Q: The target is an SsgA family sporulation/cell division regulator from Thermocrispum.

Target sequence: MMFEHDIRKTLDAQVTVNGSTPRPMDVQFRYSPEDPYALWMVFPTQTWCFARDLLLDALDGVPSGKGDVHIHSEDDKLCVHISSPDGRAQIRFPRSEVAAFAAGSTALVPRGAETDYLDLDAVLAKIFASSASADWTPQR

Starting binder: SQEEKLADEAKERLEKQIDKFVEKGLLTEEEKEYFLEKFRANLLEALEFKEGSVPPYANMTTKEVIEDVAKNIKKEILEKIKQ

Structure prediction before any mutation:
């Protein structure tokens, strides 16, 4: 049973680091309605968080990404390119397995409905809660 | 875009918080609009860069991005009031 509507799926990926020979690696995708715009990719040594829309667009055949993460479809694979100070990695996932995970996430929170699950008023009110404290007395 | 829509909505919600500063005479209406537009612009940029960038950005959720941008705007407002 998933924790509080979280979904998780471990995929057998092929990983290439700095042009190396591809090797198998287990990578787990995670999604939670509590962070409805985000996805997590969990690697053995690190975790990446990025926008769900990058994955969804790539699955729809629209290459995505503008920074260190780029995603595109290539036949029966979904390909993720990651750049970091430690180097570059290319991860190839079975496209159908990624699509199944993505469908699970959109079943929990439909695309376009994300704001129903993120309480912006609460987030912003908490950040500004102490703004009118005694620290800020107007002069005169 | 979805990022623009979120940035617009977040700006709308932030206005409720910044209105409190105007009501107390701590900011002018012109300063309020400046900070709201700055928040929207900075949030939109951050949301478009939220692509699993290198740490610390690699682990930020959308909520954490909004919180970070809003905290920076709050800091700037408080600095302005001190002048």
């Amino acid at each position: 049973m998933m924790f509080e509507h979280d979904i998780r799926k471990t995929l057998d990926a092929q990983v290439t680091v700095n042009g190396s020979t591809p090797r198998p690696m287990d990578v787990q995708f995670r999604y939670s309605p509590e962070d409805p715009y985000a996805l997590w990719m969990v690697f053995p040594t690190q975790t990446w968080c990025f926008a769900r829309d990058l994955l969804l667009d790539a699955l729809d055949g629209v290459p995505s990404g503008k920074g260190d993460v780029h995603i595109h479809s290539e036949d029966d694979k979904l390909c993720v390119h990651i750049s970091s100070p430690d180097g570059r990695a290319q991860i190839r996932f079975p496209r159908s397995e990624v699509a199944a995970f993505a469908a699970g996430s959109t079943a929990l929170v439909p695309r376009g409905a994300e704001t129903d699950y993120l309480d912006l008023d609460a987030v912003l009110a908490k950040i500004f809660a102490s703004s009118a404290s005694a620290d800020w007395t107007p002069q005169r | 875009s979805q990022e623009e829509k979120l940035a617009d909505e977040a700006k709308e919600r932030l206005e409720k918080q910044i209105d409190k500063f105007v009501e107390k005479g701590l900011l002018t209406e012109e300063e309020k609009e400046y900070f709201l537009e700055k928040f929207r612009a900075n949030l939109l940029e951050a949301l478009e860069f939220k692509e699993g960038s290198v740490p610390p950005y690699a682990n930020m959720t959308t909520k954490e991005v909004i919180e970070d941008v809003a905290k920076n705007i709050k800091k700037e407002i408080l600095e302005k009031i001190k002048q």

A: All structures and binding changes here are computational predictions, not laboratory measurements.

Q: The first round is E9A. The binder's Glu9, in helix 1, rests against the target's Thr115 and Leu120. What does alanine do?

A: Predicted binding is essentially unchanged, so the starting design remains the incumbent, the best so far. Ala9 only grazes Leu120, which suggests that glutamate's packing here contributes little.

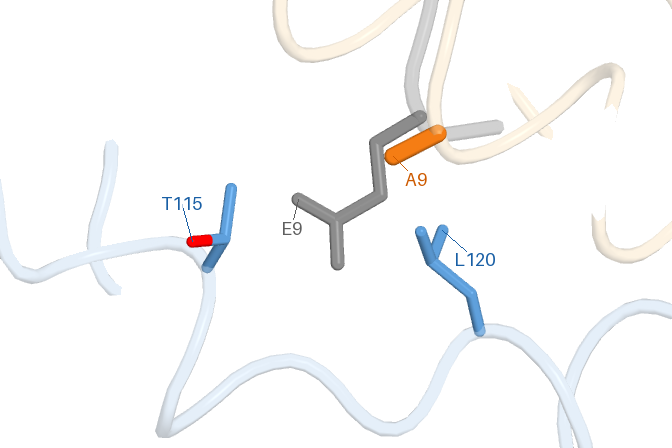
E9A near the target's Thr115 and Leu120, with the old side chain gray, the new one orange and target residues blue. These views use one predicted model apiece and draw its polar contacts as dashes; the discussion ignores those that don't recur across predictions.

Q: Next come S53K and V54K, in the binder's loop after helix 2. Ser53 brushes the target's Trp48, and Val54 lies against its Ser84.

A: The pair brings a large predicted loss and is dropped. The binder no longer has a reliable placement, so its contacts cannot be read. Long, charged side chains may fit poorly here, but their effects are not separated.

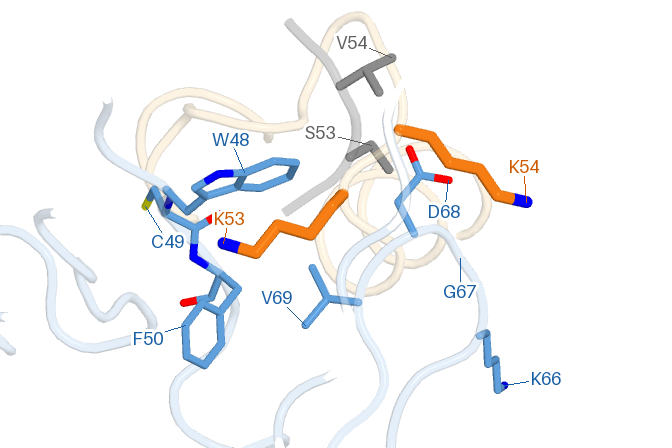
S53K and V54K overlaid on the earlier pose, near the target's Trp48, Cys49 and Lys66 to Val69.

Q: What about K50E? The binder's Lys50, in helix 2, lightly touches the target's Ala38, Cys49, Phe50 and Ala51.

A: The prediction hardly moves, and the incumbent stays. Glu50 settles against the target's Gly67, Asp68 and Val69 instead. Apparently this design does not depend on a positive charge there.

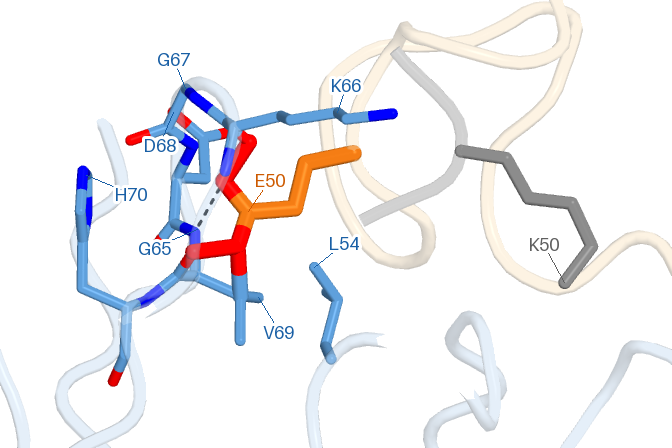
K50E beside the target's Lys66, Gly67, Asp68 and Val69.

Q: L6E changes a helix 1 leucine that sits against the target's Tyr37 and Leu120. How does it fare?

A: It causes a large predicted loss, and Leu6 is kept. No dependable bound arrangement emerges. A likely reason is that a carboxylate between aromatic and aliphatic side chains gives up water without finding a compensating charge.

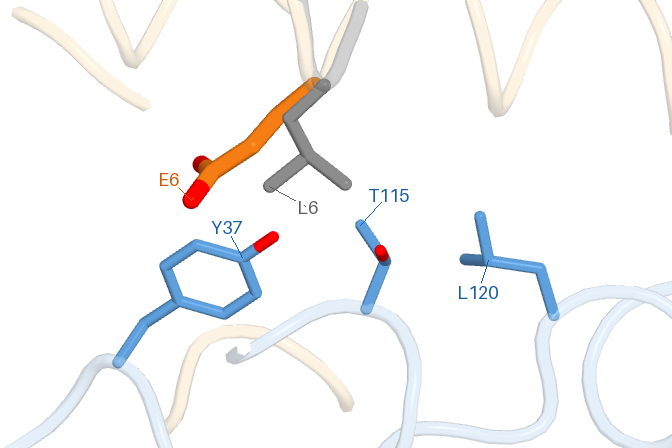
L6E overlaid on the earlier pose, with the target's Tyr37, Thr115 and Leu120.

Q: Now K16Y with A58E. The binder's Lys16, in helix 1, forms a salt bridge with the target's Asp121, while Ala58, in the loop, just reaches the target's Cys49.

A: A large predicted loss rules them out, and the binder's position becomes uncertain. Tyrosine cannot keep the salt bridge, and glutamate may be too big or too charged for the loop site. Either could be responsible.

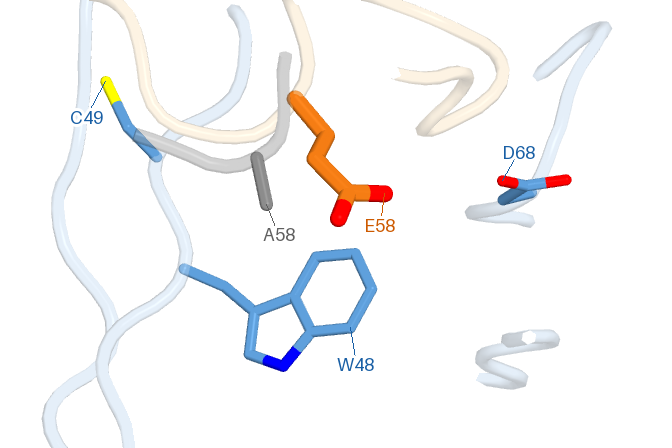
A58E overlaid on the earlier pose, near the target's Trp48, Cys49 and Asp68.

Q: N59L is in the same binder loop, where Asn59 leans on the target's Trp40. What happens?

A: This is a predicted gain, and the variant becomes the incumbent. Leu59 lies against the target's Thr47, on a strand near Trp40 and Trp48, where a nonpolar side chain plausibly fits better than an amide. New polar contacts may help too: the binder's Glu9 hydrogen-bonds to the target's Thr115, Lys50 forms a salt bridge with its Asp35, and Glu51 bonds backbone to backbone with its Ala51.

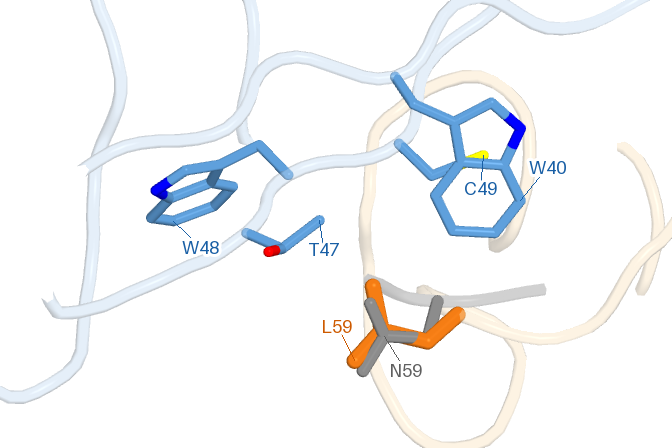
N59L among the target's Trp40, Thr47, Trp48 and Cys49.

Q: R13H and L14A are both in helix 1. Arg13 touches the target's Leu120 and forms a salt bridge with its Asp121, while Leu14 contacts its Leu124 and Phe128.

A: Together they give a predicted loss and are set aside. His13 keeps its neighbors but offers Asp121 a hydrogen bond in place of the salt bridge. Ala14 leaves Phe128 and scarcely reaches Leu124. Weaker charge pairing or reduced hydrophobic burial could explain the result.

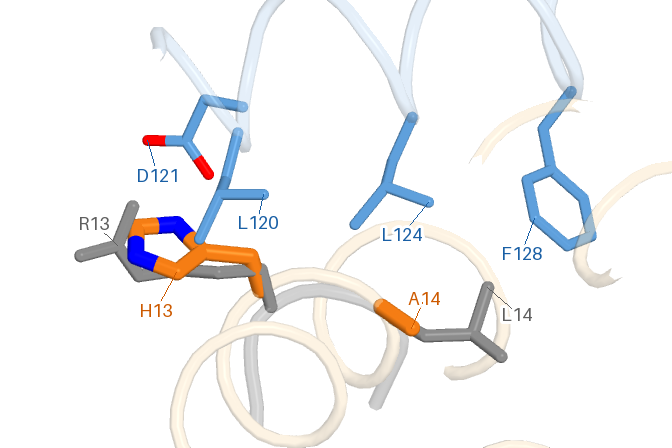
R13H and L14A facing the target's Leu120, Asp121, Leu124 and Phe128.

Q: How about K24L with A58L? The binder's Lys24, in helix 1, has no lasting target contact, and Ala58 skims the target's Cys49.

A: The predicted loss is large, so neither is kept. Leu24 grazes the target's Trp136, while Leu58 meets its Trp48 and makes a backbone hydrogen bond with Cys49. However, the binder's Lys50 and Glu51 lose their bonds to the target's Asp35 and Ala51. Extra bulk at 58 may displace the loop, which would also fit the A58E round, though position 58 never changes alone.

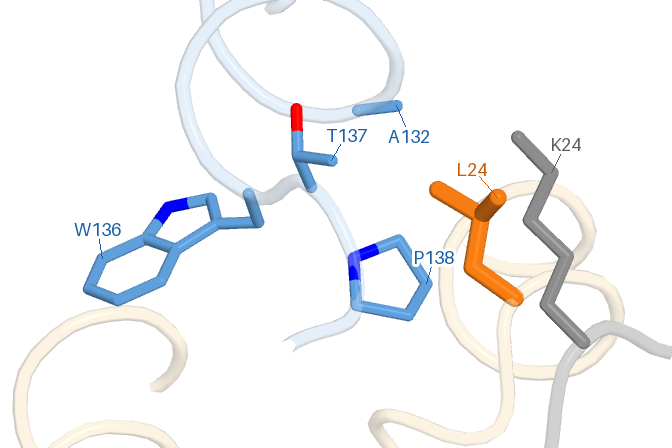
K24L near the target's Ala132, Trp136, Thr137 and Pro138.

Q: And L14A by itself, shortening the binder leucine that meets the target's Leu124 and Phe128?

A: Again there is a predicted loss, and Leu14 stays. Ala14 retains only a faint touch on Leu124, and although the binder's Phe39 now packs there, it apparently cannot compensate. This hydrophobic patch seems to need more than a methyl group, so the earlier paired loss need not involve R13H.

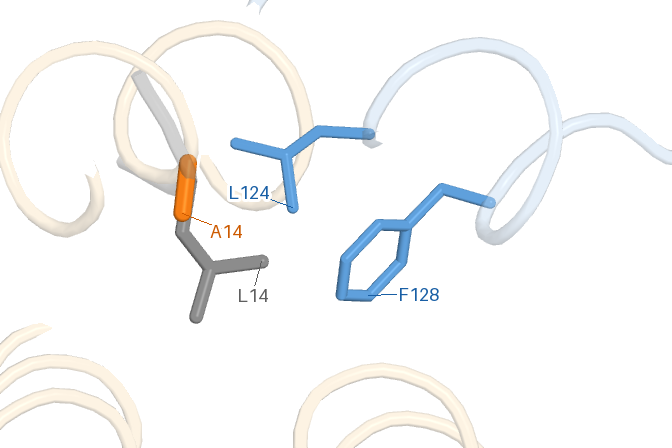
L14A opposite the target's Leu124 and Phe128.

Q: Next are F21Y and L26Y. The binder's Phe21, in helix 1, contacts the target's Phe128 and Ser131. Leu26, in the following loop, has no consistent target partner.

A: The result is a predicted loss, leaving the incumbent in place. Tyr21 contacts the target's Phe128 and Trp136, and Tyr26 its Trp136 and Pro138. Meanwhile, the bonds from the binder's Lys50 and Glu51 to the target's Asp35 and Ala51 disappear. Engaging the target's tail may come at the expense of the fit around helix 2.

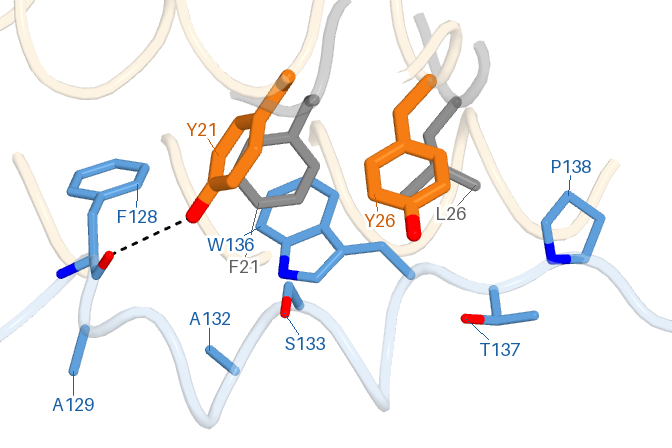
F21Y and L26Y near the target's Phe128, Trp136 and Pro138.

Q: What does V54Q do? In the incumbent, this loop valine sits against the target's Gly67.

A: It produces a large predicted loss, with no trustworthy pose, and is discarded. Glutamine is uncharged, so added charge is not the explanation. Considering the earlier V54K variant too, the site may need a compact, nonpolar side chain against the target's backbone.

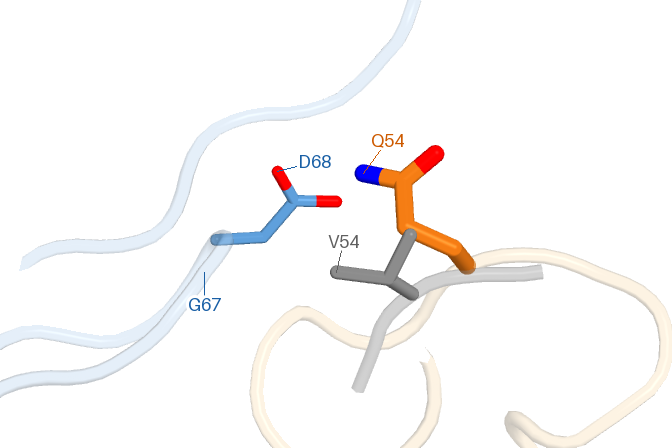
V54Q overlaid on the earlier pose, beside the target's Gly67 and Asp68.

Q: K50L and E51F change helix 2. The binder's Lys50 has its salt bridge to the target's Asp35, while Glu51 touches the target's Ala51 and Lys66 and bonds to Ala51 through the backbone.

A: Predicted binding stays level, and neither is carried forward. Leu50 gives up the salt bridge and hardly touches the target's Cys49. Phe51 lacks the backbone bond but nestles among the target's Tyr37, Ala38, Cys49, Phe50 and Ala51. Added packing and lost polar bonds may cancel.

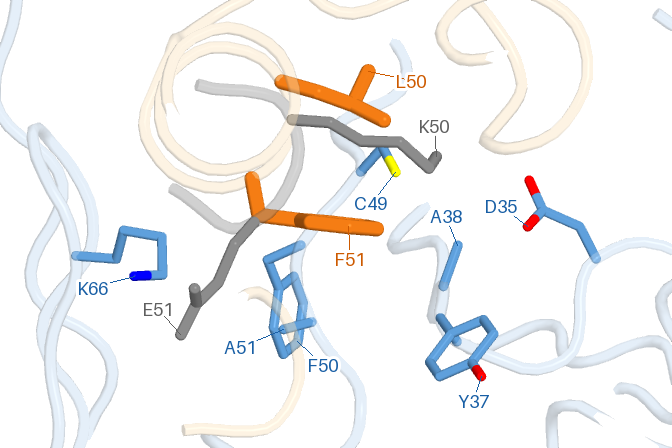
K50L and E51F near the target's Asp35, Tyr37, Ala38, Phe50 and Ala51.

Q: Now E51F comes with L26K. The binder's Glu51 again starts against the target's Ala51 and Lys66, and Leu26 has no regular contact.

A: This combination yields a predicted gain and takes over as incumbent. Phe51 packs against the target's Tyr37, Ala38 and Ala51, keeping the backbone bond, while Lys50 retains its salt bridge. The binder's Glu3 also forms one with the target's Lys66. Lys26 stays clear of the target. An aromatic ring on this mostly nonpolar patch is a plausible cause, but neither mutation is tested alone.

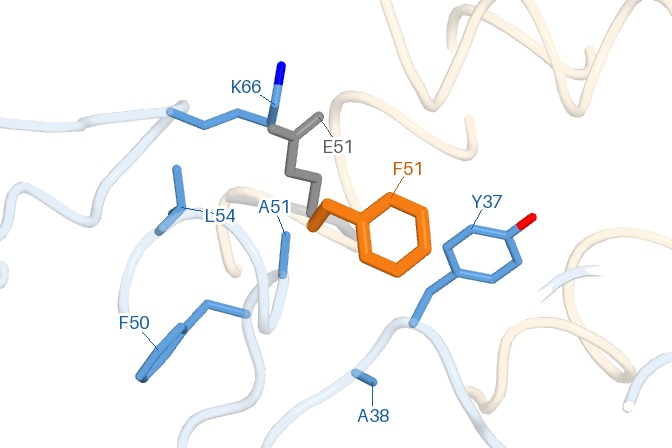
E51F among the target's Tyr37, Ala38, Phe50, Ala51 and Lys66.

Q: What of F39K with K74V? The binder's Phe39, in helix 2, grazes the target's Leu124. Lys74, in helix 3, lies on the target's Ile127 and Phe128 and hydrogen-bonds to Ser130 and the Ile127 backbone.

A: They incur a large predicted loss and are not adopted. Lys39 finds no stable target contact. Val74 touches the target's Phe128 and Ser131, but its side chain cannot hydrogen-bond. The binder's Lys16 also loses its salt bridge to the target's Asp121. Lost bonds at the end of the target helix may be responsible, or lysine at 39 may disturb the binder's core.

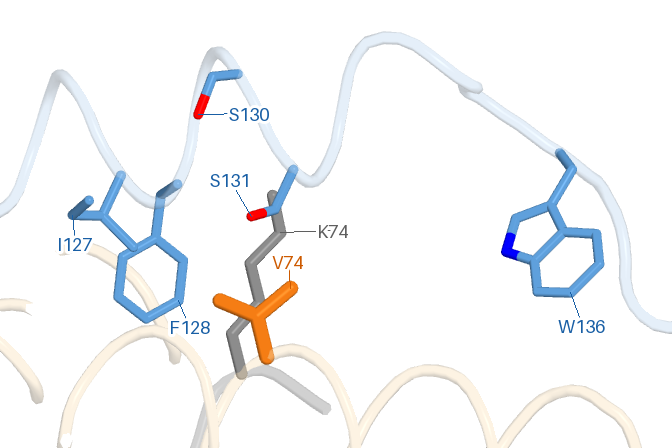
K74V beside the target's Ile127, Phe128, Ser130 and Ser131.

Q: A70W replaces a helix 3 alanine that rests on the target's Ile127. How does that turn out?

A: Ala70 stays, because the predicted loss is large. Trp70 reaches the target's Leu124 as well as Ile127, but the binder's Leu14, Lys16 and Gln17 lose contacts with Leu124, Asp121 and Ala125, respectively. The bulky ring probably wedges helix 1 away from the target.

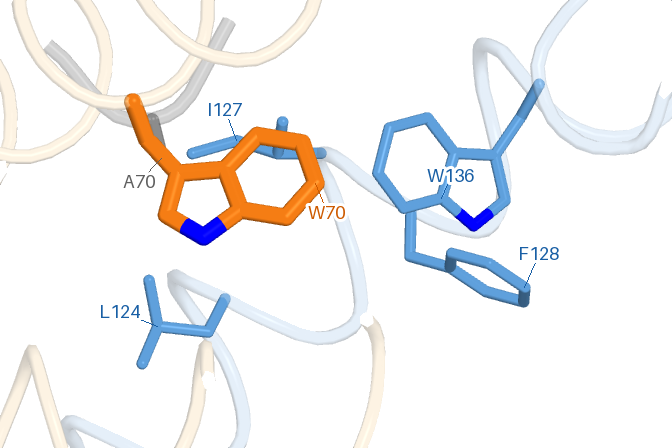
A70W with the target's Leu124, Ile127, Phe128 and Trp136.

Q: And E9D? The binder's Glu9 currently touches the target's Thr115 and Leu120 and hydrogen-bonds to Thr115.

A: It makes no appreciable predicted difference, so the incumbent stands. The shorter Asp9 keeps Leu120 but lets go of Thr115. As with alanine, that contact appears dispensable.

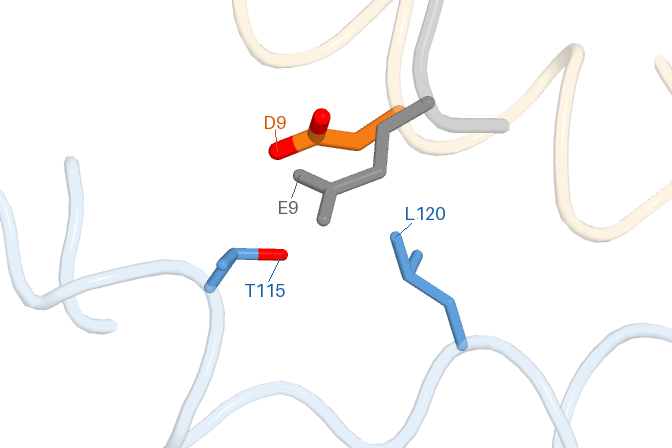
E9D near the target's Thr115 and Leu120.

Q: Which design is best overall?

A: The one carrying N59L, L26K and E51F. It shows a large predicted gain over the start, and its interface is modelled with confidence.

Final binder: SQEEKLADEAKERLEKQIDKFVEKGKLTEEEKEYFLEKFRANLLEALEFKFGSVPPYALMTTKEVIEDVAKNIKKEILEKIKQ

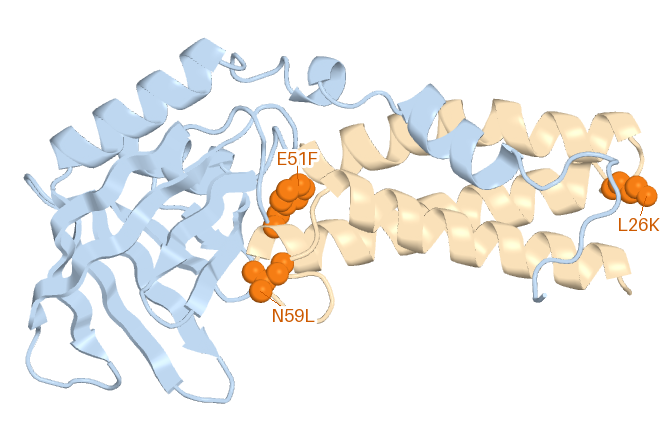
The final complex, with the target pale blue, the binder pale orange and side chains that differ from the start as orange spheres.

Q: What does this target want from a binder?

A: Along the target helix from Leu120 to Phe128, the predictions favor hydrophobic packing with polar contacts at its edges. The binder's Leu14 covers Leu124 and Phe128, Phe21 joins it on Phe128, and a small Ala70 fits against Ile127. The binder's Arg13 and Lys16 pair with Asp121, and Lys74 hydrogen-bonds at the helix's end, though these basic residues are only changed alongside others.

Around the target's strands, the predictions favor nonpolar binder side chains: Leu6 on Tyr37, a compact Val54 by Gly67, Leu59 against Trp40, Thr47 and Trp48, and probably Phe51 on Tyr37, Ala38 and Ala51, with Lys50 retained for Asp35. Binder position 9 tolerates shorter residues.

They disfavor an acid at binder position 6, a long polar side chain at 54, alanine at 14, tryptophan at 70 and possibly extra bulk at 58. Reaching for the target's Trp136 brings no predicted benefit, and new contacts seem to help only when the existing fit survives.